# Fitting a minibinder to a thioredoxin surface

The target, a thioredoxin family protein from Mycoplasmatota, poses a chemical problem: its surface mixes greasy side chains with polar groups that must give up water when covered. A binder, here a 71-residue minibinder, has to accommodate both.

Target sequence: MSVMLINTTKENIKNGLDSGIKILNFHASWCPPCKMLKPVLEELVEKQNIDIYRIDVDEDRDFAKEKQITSIPVTFIYKDGKEVTKLLGYMSYENLLNEINKIK

Starting binder: DYKLRTKGETENGYKLEVYYSSKYERFFLFASKDGKEENPSAFLFDDYDIDDDELKKIAEEYVEEIKDELN

This is the structural model for those sequences.
């Protein structure tokens, strides 16, 4: 059973987004709204048992460019390997959970 | 530390304000719609000399991507 907030790069995700509901989050260490979002993502992992992959845009610039990231934080929700939602900016646990529940 | 550069309101009812922070050398966007929380973001570009009208257009396009389903 995975209970993981995974700081990683595109290469190290491999096929981790291919099944179930997964979250891909872009952030940077200097980013105050990203720092506010981190505990929200941690709560989501703990309470909803969803794997979350976090990409630091300064450590994987190519992936950020590929996903056309122009601001942070950005949170993508994947369902069975498909991006189904793109969420911009900070949001509360309740709001993020509501978006996830719309997809389940 | 935050200096307001532009503000606006989209046709779908979002209010937006864009600030520049000299501490972080980045633009910060705050957007809200009646009954919804703000969604602060940091833009990755750092062109301090960007025209305020162009900055507003970029911010408006960004806000139009916010999903209305958040309530």
């Amino acid at each position: 059973m995975s209970v993981m907030l995974i700081n990683t790069t595109k290469e190290n995700i491999k096929n981790g987004l291919d099944s179930g509901i997964k979250i891909l989050n872009f952030h940077a260490s200097w980013c105050p709204p990203c720092k506010m979002l981190k505990p929200v993502l941690e709560e989501l992992v703990e309470k909803q048992n969803i794997d979350i992959y976090r990409i630091d845009v300064d450590e994987d610039r190519d992936f950020a460019k590929e996903k056309q990231i122009t601001s942070i934080p950005v949170t993508f929700i994947y369902k069975d390997g498909k991006e189904v939602t793109k969420l911009l900016g900070y949001m509360s646990y309740e709001n993020l959970l509501n978006e996830i529940n719309k997809i389940k | 530390d935050y200096k307001l550069r532009t503000k606006g309101e989209t046709e779908n009812g979002y209010k937006l304000e864009v600030y520049y922070s000299s501490k972080y050398e980045r633009f910060f966007l705050f957007a809200s719609k009646d009954g919804k929380e703000e969604n602060p973001s940091a833009f990755l570009f750092d062109d301090y000399d960007i025209d305020d009208d162009e900055l507003k257009k970029i911010a408006e396009e960004y806000v139009e991507e916010i999903k209305d389903e958040l309530n």

All structures and binding outcomes here are computed predictions, not laboratory measurements. Each mutant carries substitutions in the binder and is compared with its parent, the reference, which is the best design so far.

## Mutant 1

Q: The starting design has no reliable placement on the target, so its loop residue Leu44 has no assignable contacts. Would you expect Leu44Glu to loosen its hold?

A: Yes, the predicted hold loosens. The mutant cannot be placed either, so contacts offer no explanation.

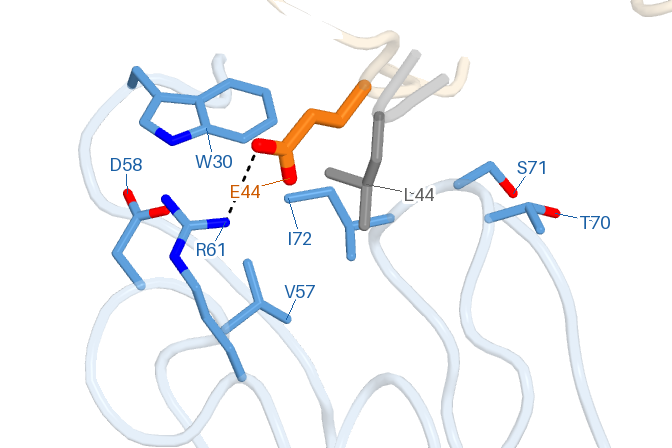
Leu44Glu near target Trp30, Thr70 and Ile72, with the old side chain gray, the new one orange and target residues blue. These views use one predicted model apiece and draw its polar contacts as dashes; a bond that most other predictions lack is treated as absent in the text.

## Mutant 2

Q: Tyr19Lys in strand 2, Ser41Met in strand 4 and Glu69Ile in the helix also replace residues without assignable contacts. Does this mutant bind more tightly than the reference?

A: Yes, it is predicted to, and it becomes the reference. Met41 rests against target Leu88 and Gly89, and binder Ile69 against target Leu87 and Glu99, while Lys19 finds no consistent partner. Covering the two leucines plausibly helps, though no substitution is tested alone.

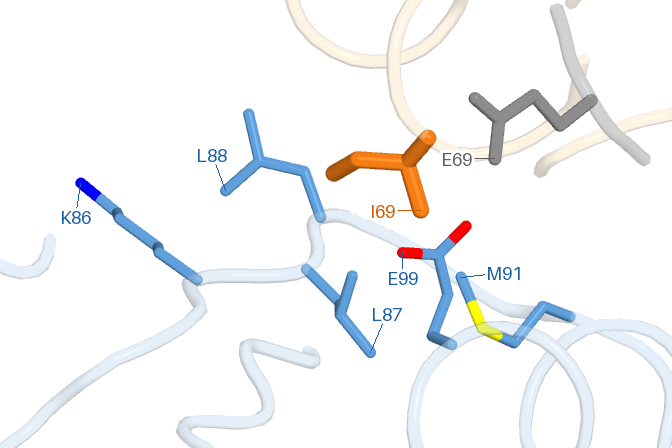
Glu69Ile near target Leu87 and Glu99, with the old binder laid onto the mutant's pose.

## Mutant 3

Q: Pro40, in strand 4, touches target Pro33 and Tyr90, while Leu44 touches target Trp30, Val57, Ile69, Thr70 and Ile72. Their backbones hydrogen-bond to those of Tyr90 and Thr70, respectively. How would you characterise the outcome of Pro40Glu with Leu44Ala?

A: Predicted binding is impaired, and the binder has no dependable placement. Either the new charge or the lost hydrophobic bulk could be responsible.

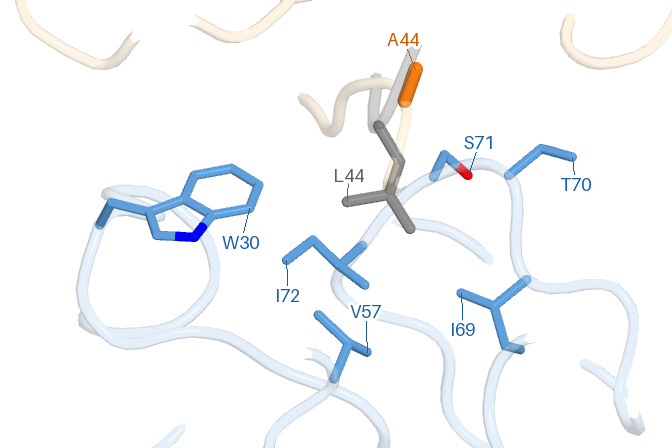
Leu44Ala near target Trp30, Val57, Ile69 and Ile72.

## Mutant 4

Q: Met41 touches target Leu88 and Gly89. Ala42 touches target Trp30 and pairs backbones with target Ile72, and Leu44 occupies the hydrophobic patch around those two residues. In which direction do Met41Tyr, Ala42Ser and Leu44Lys push binding?

A: Sharply downward in the prediction, with no trustworthy bound arrangement. Putting lysine's charge among greasy groups is a likely cost, but the three effects cannot be separated.

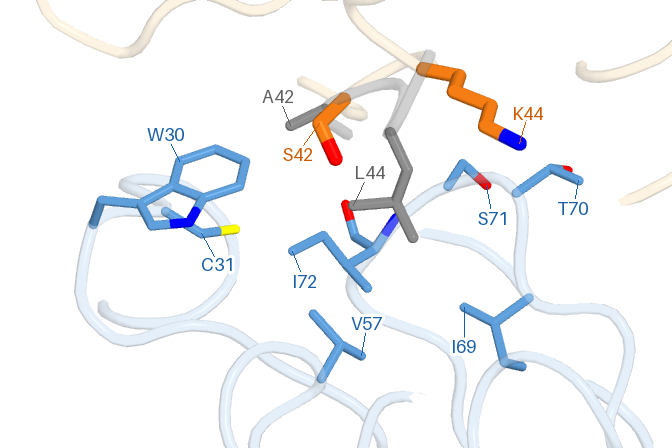
Leu44Lys and Ala42Ser near target Trp30 and Ile72, with the mutant laid onto the reference's pose.

## Mutant 5

Q: Phe43, in strand 4, lies against target Ser71. Does Phe43Gln hurt binding?

A: Yes, it hurts modelled binding, and the docking becomes uncertain. One serine contact explains little, but a nonpolar residue here may help support the binder's strand.

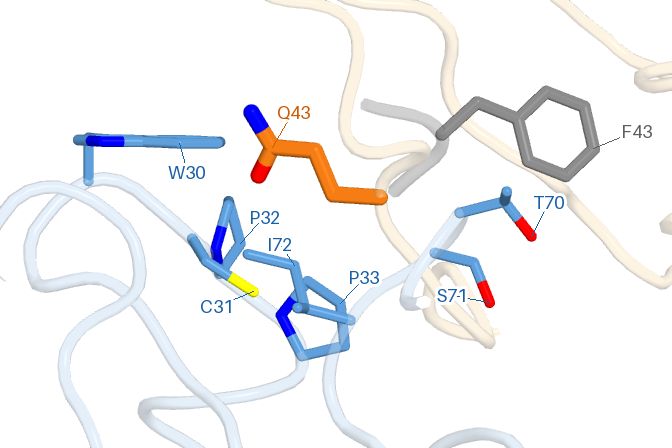
Phe43Gln near target Thr70, Ser71 and Ile72.

## Mutant 6

Q: Phe28, in strand 3, covers target Pro32 and Pro33. Pro40 meets target Pro33 and Tyr90, and Phe43 meets target Ser71. Would you expect Phe28Leu, Pro40Tyr and Phe43Val to loosen the hold?

A: Yes, the computed hold loosens, and no clear placement emerges. Aromatic faces suit proline rings, so losing Phe28 may matter, as may either other substitution.

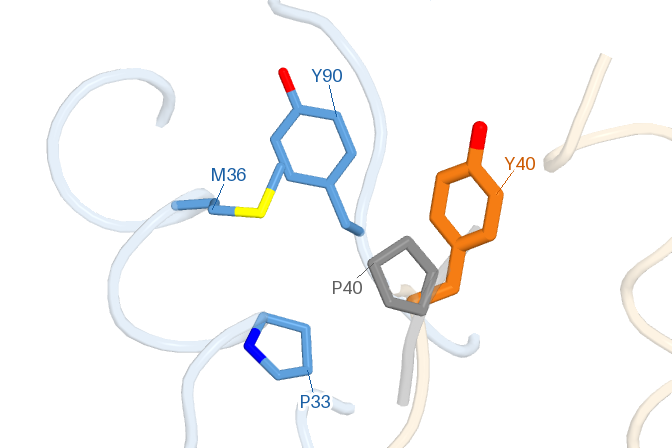
Pro40Tyr near target Pro33, Met36 and Tyr90.

## Mutant 7

Q: Pro40 sets its ring against target Pro33 and Tyr90. Does the Pro40Ser mutant bind more tightly than the reference?

A: Yes, predicted binding is far tighter, making this the reference. Ser40 keeps the Pro33 contact and the backbone bond to Tyr90. Binder Asn39 gains a hydrogen bond to the backbone of target Leu88 and touches target Gly89, although Leu44 leaves target Trp30. Removing proline's backbone constraint may let the strand settle against the target.

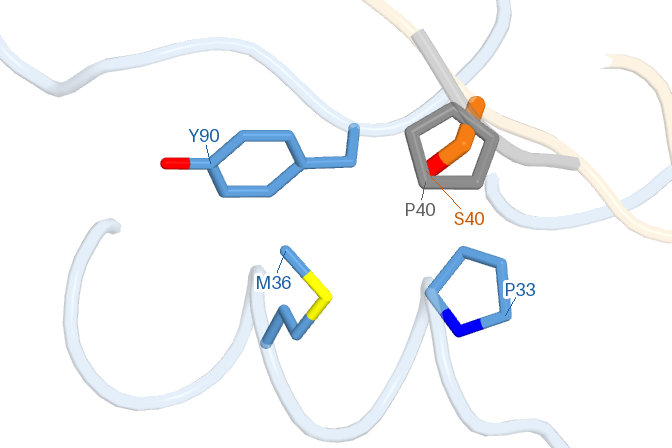
Pro40Ser near target Pro33, Met36 and Tyr90.

## Mutant 8

Q: Arg26, in strand 3, leans on target Trp30. How would you characterise the outcome of Arg26Lys?

A: Predicted binding is essentially unchanged, so arginine stays. Lys26 still touches Trp30, and Leu44 regains contact with it. Both long, positive side chains probably suit the electron-rich ring.

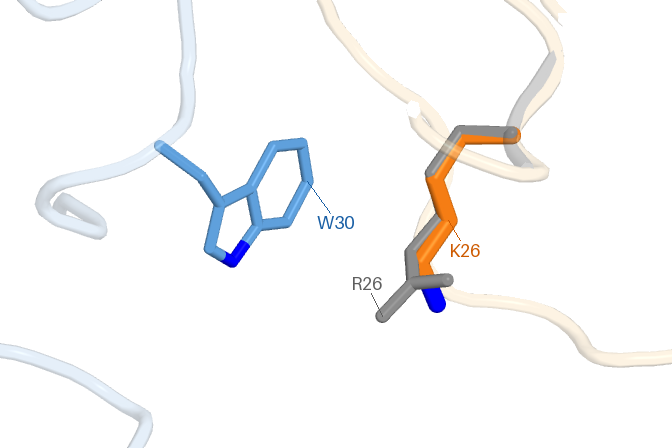
Arg26Lys beside target Trp30.

## Mutant 9

Q: Met41 now touches target Ser71, Leu88 and Gly89. In which direction does Met41Gln push binding?

A: Predicted binding stays about where it is, and methionine is retained. Gln41 keeps the Leu88 and Gly89 contacts and hydrogen-bonds to Ser71, while contacts elsewhere are both gained and lost. Similar reach may let glutamine stand in for methionine.

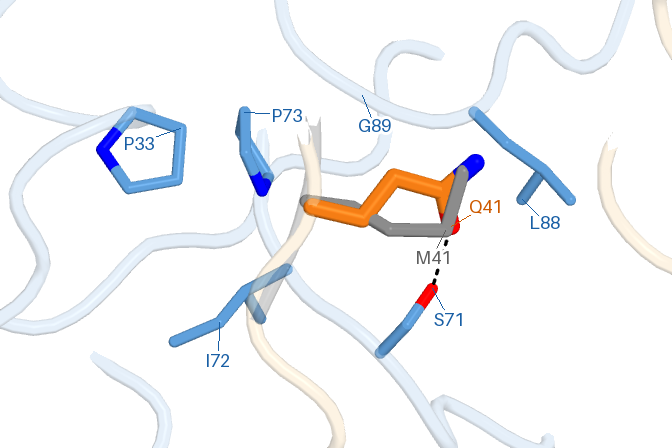
Met41Gln near target Ser71, Leu88 and Gly89.

## Mutant 10

Q: Leu44 contacts the target from Ile69 through Ile72, and the binder's own Ile69 touches target Leu87 and Met91. Do Leu44His and Ile69Asn hurt binding?

A: Yes, modelled binding suffers greatly. His44 keeps the backbone bond but touches only target Val57 and Thr70. Asn69 reaches only Leu87, and Ser40 loses target Pro33. Both substitutions bring polar groups to greasy surfaces, so either could contribute.

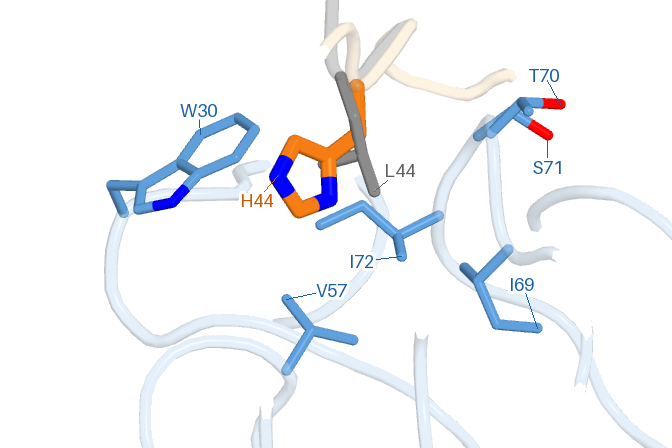
Leu44His near target Val57, Thr70 and Ile72.

## Mutant 11

Q: Arg26 rests on target Trp30. Would you expect Arg26Ile to loosen the hold?

A: Yes, the predicted hold loosens greatly. Ile26 still touches Trp30, as Leu44 now does, but binder Tyr62 loses a hydrogen bond to target Thr70. Since lysine is tolerated, length or positive charge seems to matter beyond mere contact.

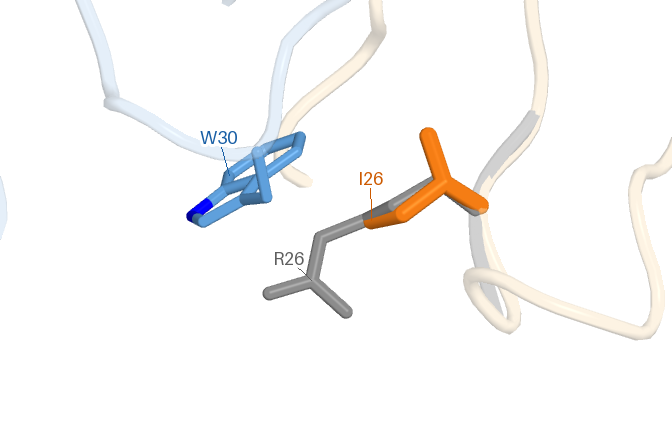
Arg26Ile beside target Trp30.

## Mutant 12

Q: Leu44 nestles against target Ile69, Thr70, Ser71 and Ile72. With Leu44Lys alone, does the mutant bind more tightly than the reference?

A: No, computed binding is far weaker, and the binder cannot be reliably placed. Together with the glutamate result, this suggests that the patch accepts neither charge.

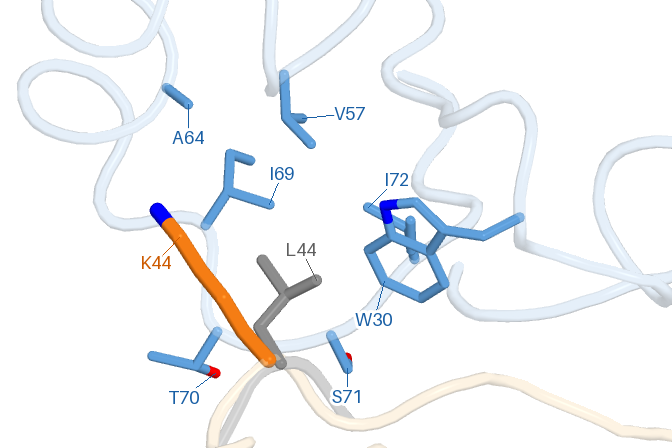
Leu44Lys near target Trp30, Ile69 and Ile72.

## Mutant 13

Q: Phe43 now only grazes target Thr70 and Ser71, and loop residue Asp46 has no consistent target partner. How would you characterise the outcome of Phe43Leu with Asp46Val?

A: Predicted binding is greatly improved, and both substitutions enter the reference. Neither new residue adds contacts, but Leu44 regains target Trp30 and binder Phe45 reaches target Thr70. The pair may act indirectly by reseating the loop, with each one's share unknown.

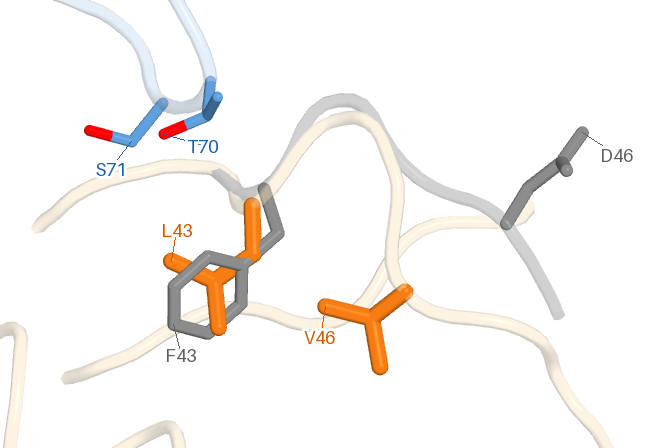
Phe43Leu and Asp46Val with target Thr70 and Ser71.

## Mutant 14

Q: Asn39, in strand 4, hydrogen-bonds to the target backbone at Leu88 and Tyr90 and touches Gly89 between them. In which direction does Asn39Leu push binding?

A: Downward, as modelled. Leu39 only brushes Leu88 and Tyr90. Its side chain cannot form hydrogen bonds, which probably explains the loss.

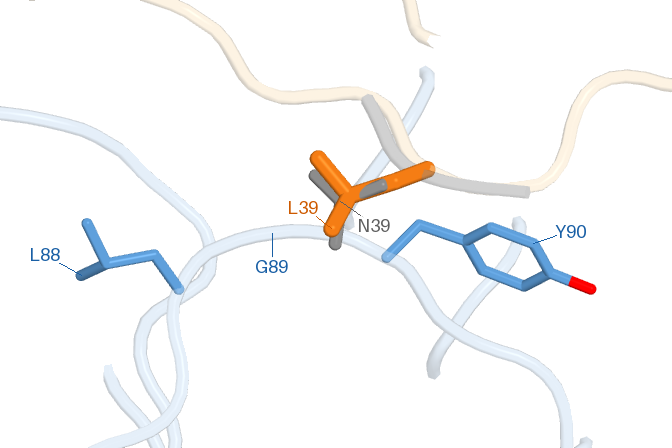
Asn39Leu near target Leu88, Gly89 and Tyr90.

## Mutant 15

Q: Leu44 touches target Trp30 and Ile69 through Ile72, while binder Ile69 meets target Leu87 and Met91. Do Leu44Ala and Ile69Tyr hurt binding?

A: Yes, predicted binding falls steeply. Ala44 retains only its contact and backbone bond with target Thr70. Tyr69 keeps both partners, adds target Glu99 and hydrogen-bonds to the backbone of target Leu88. The uncovered hydrophobic patch is the likelier cause, though neither substitution is isolated.

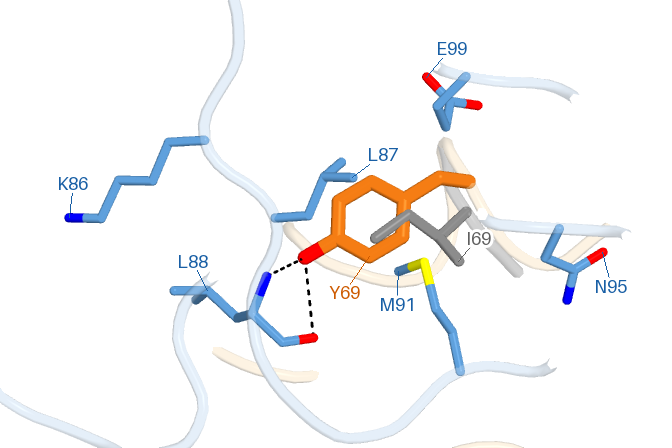
Ile69Tyr near target Leu87, Leu88, Met91 and Glu99.

## Mutant 16

Q: Loop residue Tyr24 covers target Trp30 and Pro32. In strand 4, Glu37 skims target Met36 and Tyr90, and Leu43 skims target Thr70 and Ser71. Would you expect Tyr24Arg, Glu37Leu and Leu43Asp to loosen the hold?

A: Yes, the computed hold is far looser, with no settled placement. Lost aromatic packing or a charge at binder position 43 could contribute, but the three effects are entangled.

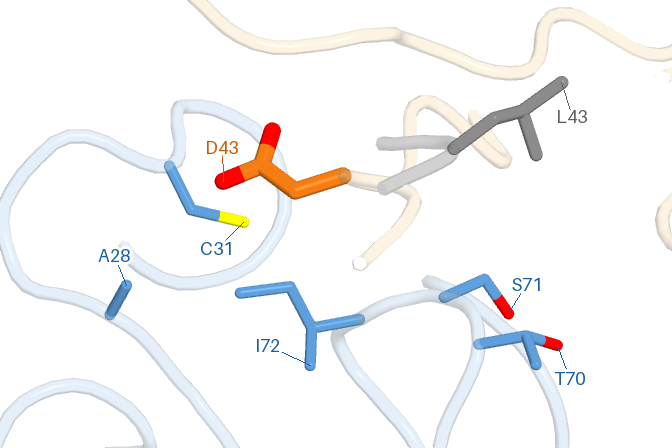
Leu43Asp near target Thr70, Ser71 and Ile72.

## What this target wants

The best design is mutant 13, predicted to bind far better than the start. It carries Tyr19Lys, Pro40Ser, Ser41Met, Phe43Leu, Asp46Val and Glu69Ile.

Final binder: DYKLRTKGETENGYKLEVKYSSKYERFFLFASKDGKEENSMALLFVDYDIDDDELKKIAEEYVEEIKDILN

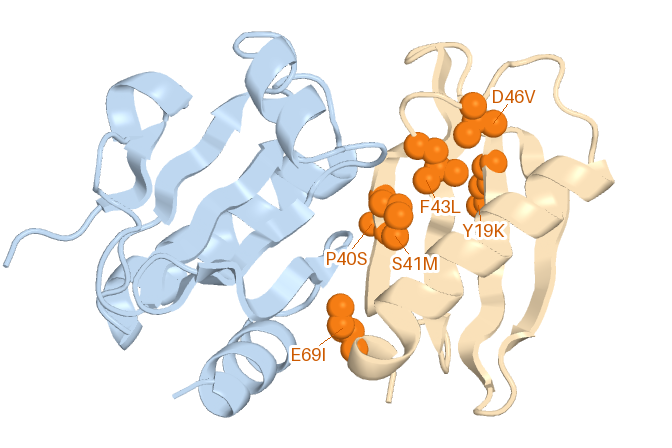
The final complex, with the target pale blue, the binder pale orange and side chains that differ from the start as orange spheres.

The predictions favor a binder whose backbone pairs at Ser40, Ala42 and Leu44 with target Tyr90, Ile72 and Thr70, respectively. Along that stretch they favor a hydrogen-bonding side chain at 39, serine over proline at 40, methionine or glutamine at 41, and leucine on the hydrophobic patch at 44. Leu43 and Val46 are favored as a pair.

Around this core, binder aromatics Tyr24 and Phe28 and a long, positive residue at 26 cover target Trp30, Pro32 and Pro33. From the helix, Tyr62 hydrogen-bonds to target Thr70, Glu65 and Ile66 meet target Leu88, and Ile69 covers target Leu87 and Met91.

The predictions argue against charge at binder position 44, leucine at 39, isoleucine at 26 and glutamine at 43. Alanine and histidine at 44 also look unfavorable, although they appear only alongside other substitutions.